Designing a nanobody against a cytoplasmic protein

Target, a cytoplasmic protein: MNATREYCLSKRKATEDSPDGWNATCMRLNNKIFAIVNHEEGEKAAITLKCDPELALRLREEYPETIIPGYHMNKKHWNTVYIHKDVEQVQINKMIDWSYDLVLQSFSKKKQQELLY

Starting nanobody, numbered sequentially along its chain: EVQLVESGGGVVQPGGSLRLSCAASGFTIDNYTTYWYRQAAGIERELIAAISPLDNTYYVDSVKGRFTISRDNSENTMYLQMNSLRAEDTGLYYCARGENAILSGVSPSDMDSWGQGTLVTVSS

Predicted structure:
Amino acid sequence: MNATREYCLSKRKATEDSPDGWNATCMRLNNKIFAIVNHEEGEKAAITLKCDPELALRLREEYPETIIPGYHMNKKHWNTVYIHKDVEQVQINKMIDWSYDLVLQSFSKKKQQELLY
Amino acid sequence: EVQLVESGGGVVQPGGSLRLSCAASGFTIDNYTTYWYRQAAGIERELIAAISPLDNTYYVDSVKGRFTISRDNSENTMYLQMNSLRAEDTGLYYCARGENAILSGVSPSDMDSWGQGTLVTVSS
């Protein structure tokens, strides 16, 4: 889990918080969530990430037991990824990048410029 | 409109190297499984290599260790690095896109988009 958390926090202007009553840490860009890291251990350890809807379906097909519809999030736009199964850290990092970029793109172009500098 | 355009083909001596490019437009290249096919004269297209959205790769046995598939998302382009080229590698090379994440065991009819091909000739 440490490598996955560290990668999330390496993203420009990323912050983390752990809401009361959640068993998870939220990773945010300008207060919007781009990742949710649960506090589970072993094969239950997971990260929930935003994804293009059509790509999300392809990722679930590529890894049907490891990448599943997002838990407690909009299942069309979010995947849950078990981080200690059959995906590699470089693949997890790629999915983190995609999620971060989608959240960045969700802001106005003016806000995007402010966040990049 | 989805388009795929190959480039980088040419004439090379045995043992030489070439790098093929497949420039994509109308879609984001690493959101799909993309493929390289090869067609020698008088033979049906043969699957050579594939790469999935999460960068899992497939290579046909005859090119393993010699060919490397890759992508550059900033250029929306797939590459095939071909080293230690042999006369049997001569053919027309195509890139293609598939709808699902399958890396091997796919037929040409499973592809929804094709490039026009780039010719590779390996001769002394």

All structures and binding outcomes here are computed predictions, and none comes from an experiment.

1. Q: What does tryptophan in place of the binder's Ala101 do to binding? A: It greatly reduces predicted binding. This CDR3 alanine rests against the target's Glu62, whereas the variant has no reliable pose. There is probably too little room for so large a ring, and the starting sequence remains the working design.

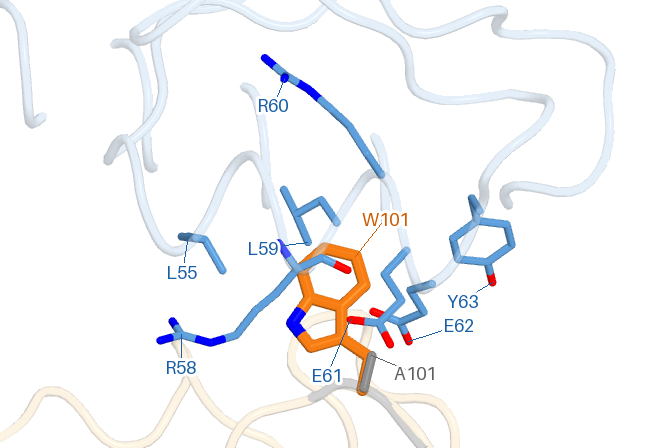
Tryptophan (orange) in place of binder Ala101 (gray), overlaid on the earlier pose, with target residues including Arg58, Glu61 and Glu62 in blue. Dashes in these pictures mark polar contacts in a single prediction; only those that persist from model to model count as bonds in the text.

2. Q: Is glutamate in place of the binder's Pro53 likely to improve, impair or maintain binding? A: It is predicted to impair it severely. In CDR2, proline lies against the target's Leu55, and its backbone hydrogen-bonds to the target's Lys94. The variant cannot be placed with confidence, perhaps because a negative charge sits badly between the target's nonpolar Leu55 and acidic Glu62.

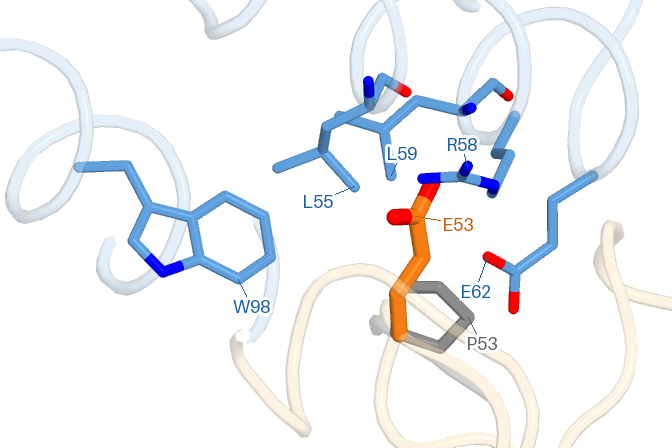
Glutamate in place of binder Pro53, overlaid on the earlier pose, near target Leu55, Arg58 and Glu62.

3. Q: With leucine in place of its Ser52, does the nanobody bind more tightly than the working design? A: No, far less tightly, by prediction. This CDR2 serine hydrogen-bonds to the target's Glu62. Leucine adds bulk and has no hydroxyl to offer, which may be why no dependable complex emerges.

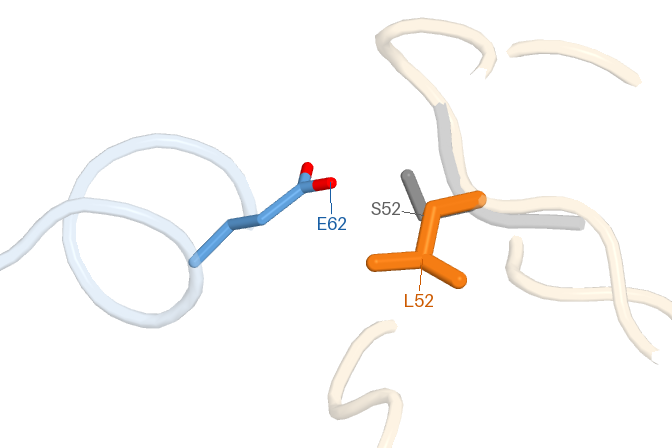
Leucine in place of binder Ser52, overlaid on the earlier pose, beside target Glu62.

4. Q: Does arginine in place of the binder's Ser52 leave binding unchanged? A: No, predicted binding falls sharply. Arginine could in principle pair with the target's Glu62, yet its pose is uncertain. Together with the previous round, this suggests that the site needs a small hydrogen-bond donor.

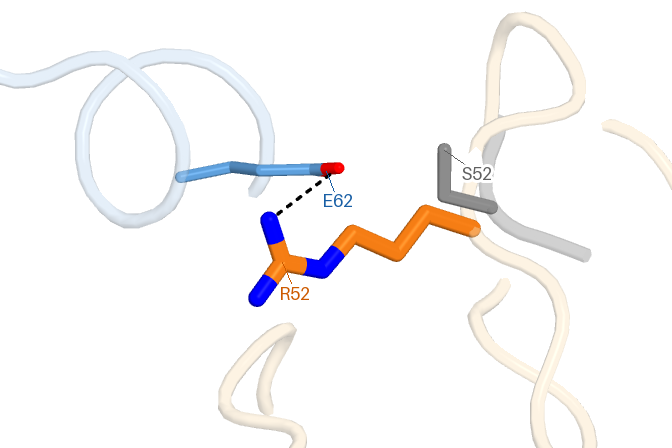
Arginine in place of binder Ser52, beside target Glu62.

5. Q: What follows from glycine in place of the binder's Tyr32? A: Much weaker predicted binding. This CDR1 tyrosine both leans on the target's Arg58 and hydrogen-bonds to it. Glycine gives no trustworthy pose, plausibly because it removes that side chain and loosens the loop.

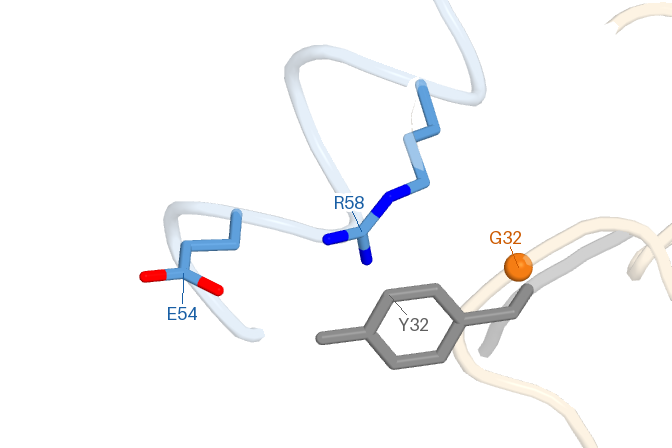
Glycine in place of binder Tyr32, overlaid on the earlier pose, with target Glu54 and Arg58.

6. Q: Should tyrosine in place of the binder's Asp30 help, hurt or make no difference? A: It is expected to hurt binding. This CDR1 position trades a salt bridge with the target's Lys94 for contact with its Trp98. The backbone hydrogen bonds from binder Asn31 to target Arg58 and from binder Pro53 to Lys94 also go, as does the packing of binder Tyr32 against Arg58. Tyr32 gains a hydrogen bond to target Glu54, and binder Ala101 meets target Glu61, but apparently these do not compensate.

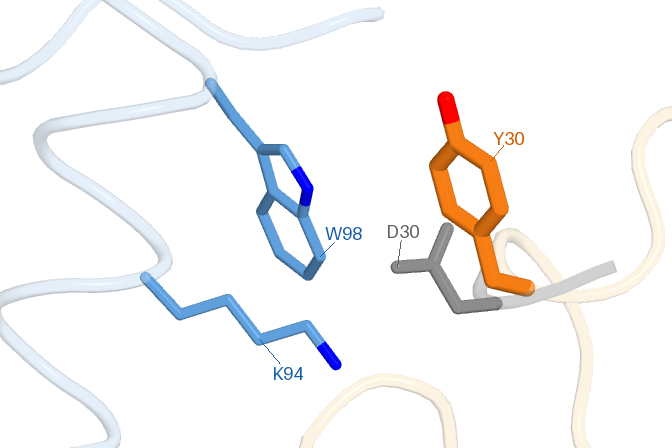
Tyrosine in place of binder Asp30, with target Lys94 and Trp98.

7. Q: Does histidine in place of the binder's Leu54 give tighter binding? A: No, computed binding is far weaker. This CDR2 leucine nestles among the target's Leu59, Tyr63, Gln91, Met95 and Trp98, with a backbone hydrogen bond to Gln91. Histidine leaves the pose unresolved, and its flat, polar ring probably fits poorly in this largely hydrophobic pocket between helices.

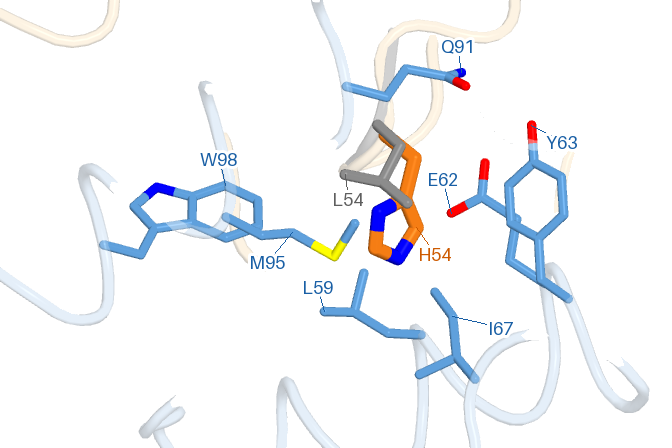
Histidine in place of binder Leu54, overlaid on the earlier pose, among target Leu59, Tyr63, Gln91, Met95 and Trp98.

8. Q: Is binding the same with phenylalanine in place of the binder's Asn31? A: No, predicted binding goes up. This CDR1 position keeps its contact with the target's Leu55 and its backbone hydrogen bond to Arg58, while the ring also reaches the target's Asp52 and Trp98. Covering more nonpolar surface likely explains the gain, and this variant becomes the working design.

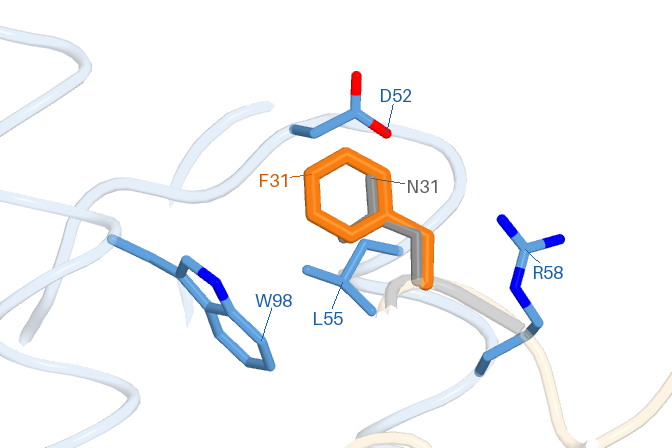
Phenylalanine in place of binder Asn31, with target Asp52, Leu55, Arg58 and Trp98.

9. Q: How does glutamine in place of the binder's Phe31 affect binding? A: Predicted binding is greatly reduced. Glutamine retains the contact with target Leu55 and the backbone bond to target Arg58, but loses the target's Asp52 and Trp98. That supports the idea that the ring's wider coverage matters, and Phe31 stays.

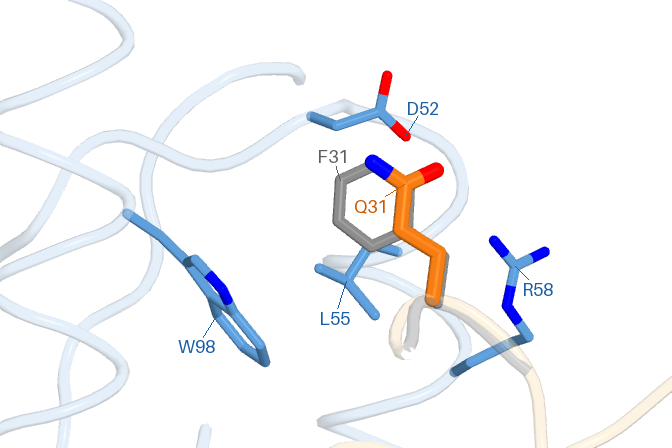
Glutamine in place of binder Phe31, with target Asp52, Leu55, Arg58 and Trp98.

10. Q: Would aspartate in place of the binder's Phe31 strengthen, weaken or preserve binding? A: It is predicted to weaken it drastically. No reliable arrangement is found, so the reason is an inference: a short, charged side chain cannot cover the target's Leu55 and Trp98 as the ring does, and the target's Asp52 may repel it.

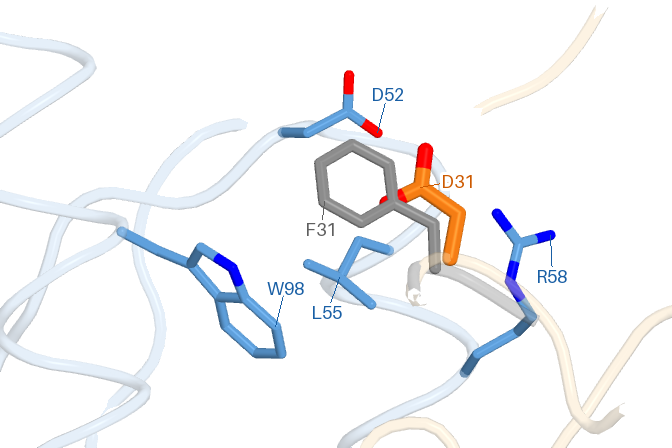
Aspartate in place of binder Phe31, overlaid on the earlier pose, with target Asp52, Leu55 and Trp98.

11. Q: Does the nanobody hold on more tightly with isoleucine in place of its Asn100? A: No, much less tightly in the prediction. Either residue at this CDR3 position only grazes the target's Glu61, so the contacts do not explain the loss. A branched, hydrophobic side chain might disturb the loop's shape.

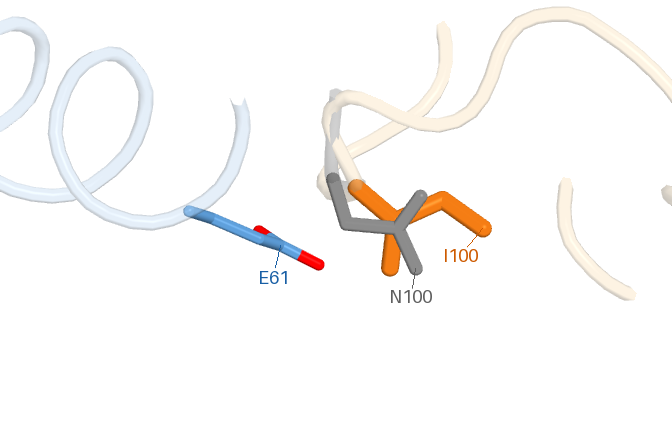
Isoleucine in place of binder Asn100, near target Glu61.

12. Q: Does serine in place of the binder's Asn100 leave binding as it is? A: No, computed binding rises. Serine, like asparagine, hardly reaches the target's Glu61, but the neighbouring binder Ala101 now rests against the target's Arg58. A smaller polar residue may let CDR3 settle more comfortably. Ser100 joins Phe31 in the working design.

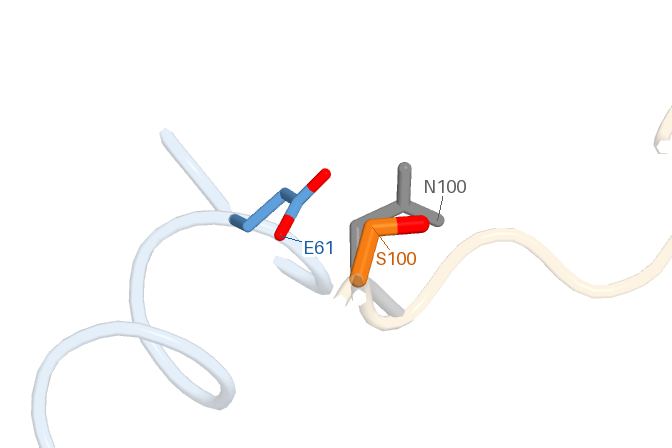
Serine in place of binder Asn100, near target Glu61.

13. Q: What is the consequence of asparagine in place of the binder's Asp30? A: Reduced predicted binding. The salt bridge to target Lys94 gives way to glancing contact with target Leu55 and Trp98. Binder Phe31 also loses Trp98, and binder Pro53 loses its backbone bond to Lys94. Although the binder's framework Arg71 no longer sits near the like-charged Lys94, that relief seems insufficient. Because asparagine is so close to aspartate in shape, this swap points to the value of the charge.

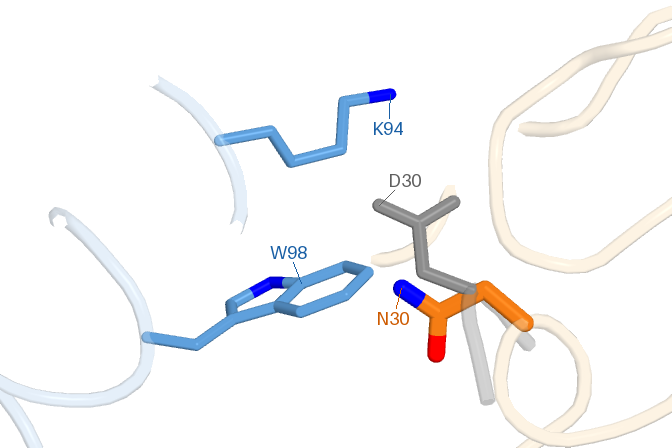
Asparagine in place of binder Asp30, with target Lys94 and Trp98.

14. Q: Is asparagine in place of the binder's Glu99 likely to improve, impair or maintain binding? A: It is predicted to improve it. Both residues at this CDR3 position merely brush the target's Arg58, and binder Ala101 actually loses its contact with that arginine, so the contacts leave the gain unexplained. The working design now carries Asn99 along with Phe31 and Ser100.

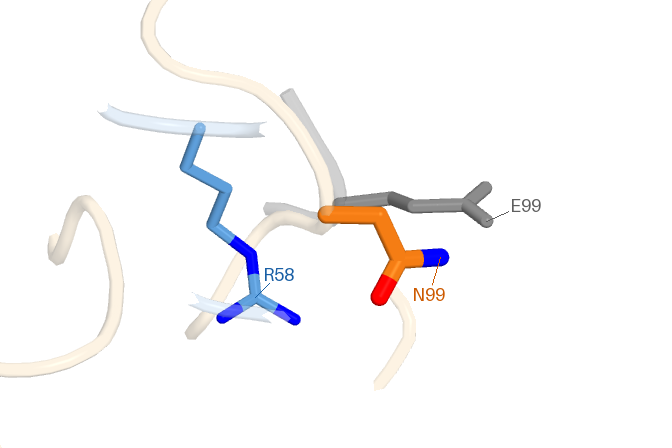
Asparagine in place of binder Glu99, near target Arg58.

15. Q: With aspartate in place of its Ser100, does the nanobody bind more tightly than the working design? A: No, it is expected to bind less tightly. Contact with the target's Glu61 is marginal before and after. Repulsion between the acidic side chains is a possible cause, since charges act beyond touching distance.

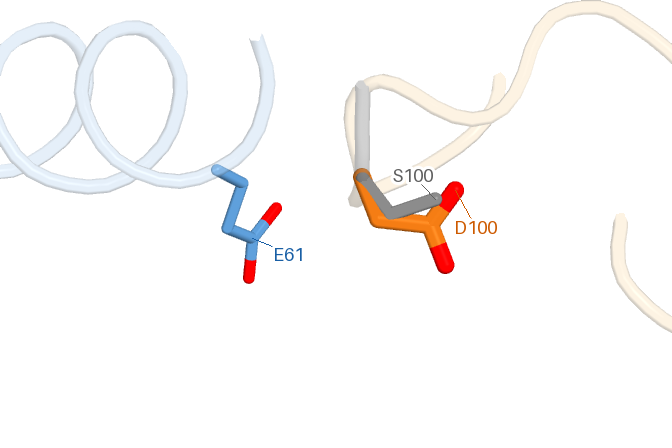
Aspartate in place of binder Ser100, near target Glu61.

16. Q: Is binding unaffected by glutamate in place of the binder's Phe31? A: No, modelled binding drops steeply. As with aspartate, no convincing pose emerges. Extra length apparently does not make an acid suitable for the surface that phenylalanine covers, formed by the target's Asp52, Leu55 and Trp98.

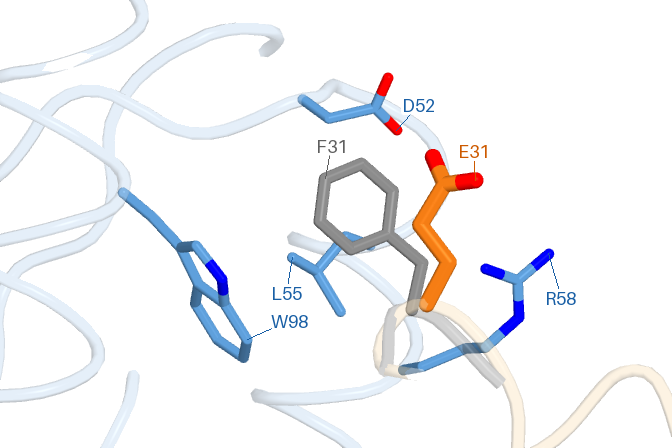
Glutamate in place of binder Phe31, overlaid on the earlier pose, with target Asp52, Leu55 and Trp98.

17. Q: What does proline in place of the binder's Phe31 mean for binding? A: A large predicted loss. The pose is unreliable, but proline lacks the aromatic ring's reach toward the target's Trp98. Its constrained backbone could also bend CDR1 away from the hydrogen bond to the target's Arg58.

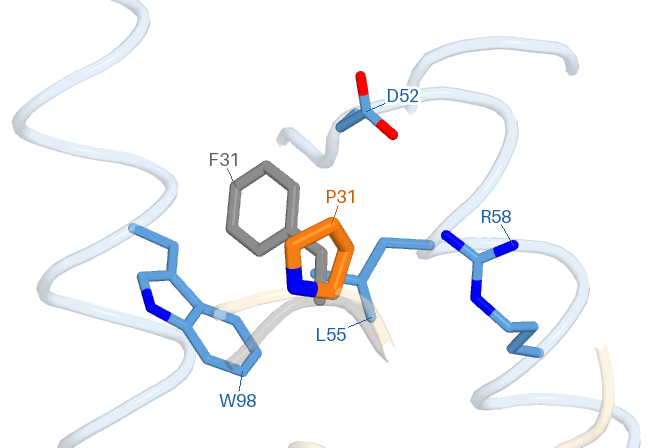
Proline in place of binder Phe31, with target Asp52, Leu55, Arg58 and Trp98.

18. Q: Should glutamine in place of the binder's Pro53 raise, lower or maintain binding? A: It is predicted to lower it. Glutamine keeps the contact with target Leu55 and the backbone bond to target Lys94, and adds hydrogen bonds to the target's Glu62 and the backbone of its Arg58. The contacts alone therefore do not account for the decline. Proline's rigidity may be worth more to CDR2 than the new bonds, and Pro53 stays.

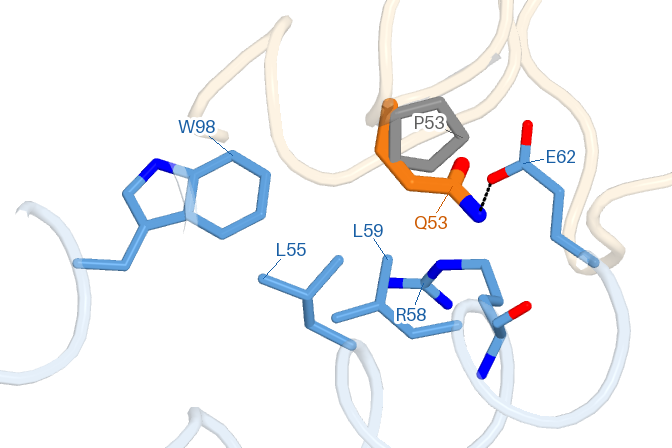
Glutamine in place of binder Pro53, with target Leu55, Arg58 and Glu62.

The best design overall carries phenylalanine in place of Asn31, asparagine in place of Glu99 and serine in place of Asn100. It is predicted to bind far better than the starting nanobody, and its interface is modelled with confidence.

Final design: EVQLVESGGGVVQPGGSLRLSCAASGFTIDFYTTYWYRQAAGIERELIAAISPLDNTYYVDSVKGRFTISRDNSENTMYLQMNSLRAEDTGLYYCARGNSAILSGVSPSDMDSWGQGTLVTVSS

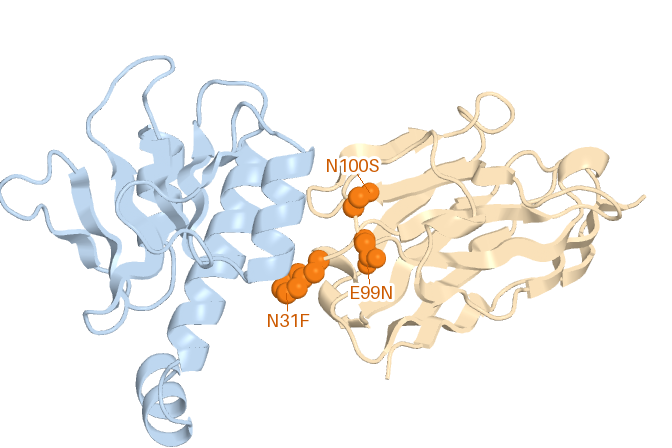
The whole final complex, with the target pale blue, the binder pale orange and the binder's changed side chains, Phe31, Asn99 and Ser100, as orange spheres.

What, then, does this target want from a binder? The predictions favor nonpolar side chains against its helices. Binder Leu54 fills the pocket lined by target Leu59, Tyr63, Met95 and Trp98, a rigid Pro53 meets target Leu55, and an aromatic Phe31 spans target Leu55 and Trp98. Binder Tyr32 lies against target Arg58.

Around that core, they favor matched polar partners: a negative charge at binder position 30 for target Lys94, and a small hydrogen-bond donor at 52 for target Glu62. Binder Asp55 also pairs with Lys94, and binder Asn56 hydrogen-bonds to target Glu62, Tyr63 and Gln91, though no swap tests either. In CDR3, the preference is for compact, uncharged residues, with asparagine at 99, serine at 100 and alanine at 101.

On the binder, the predictions argue against bulk at 52 or 101, polar residues or proline at 31, histidine at 54, and isoleucine or aspartate at 100. They also discourage giving up the charge of Asp30, the ring of Tyr32 or the proline at 53, even where a replacement offers new contacts.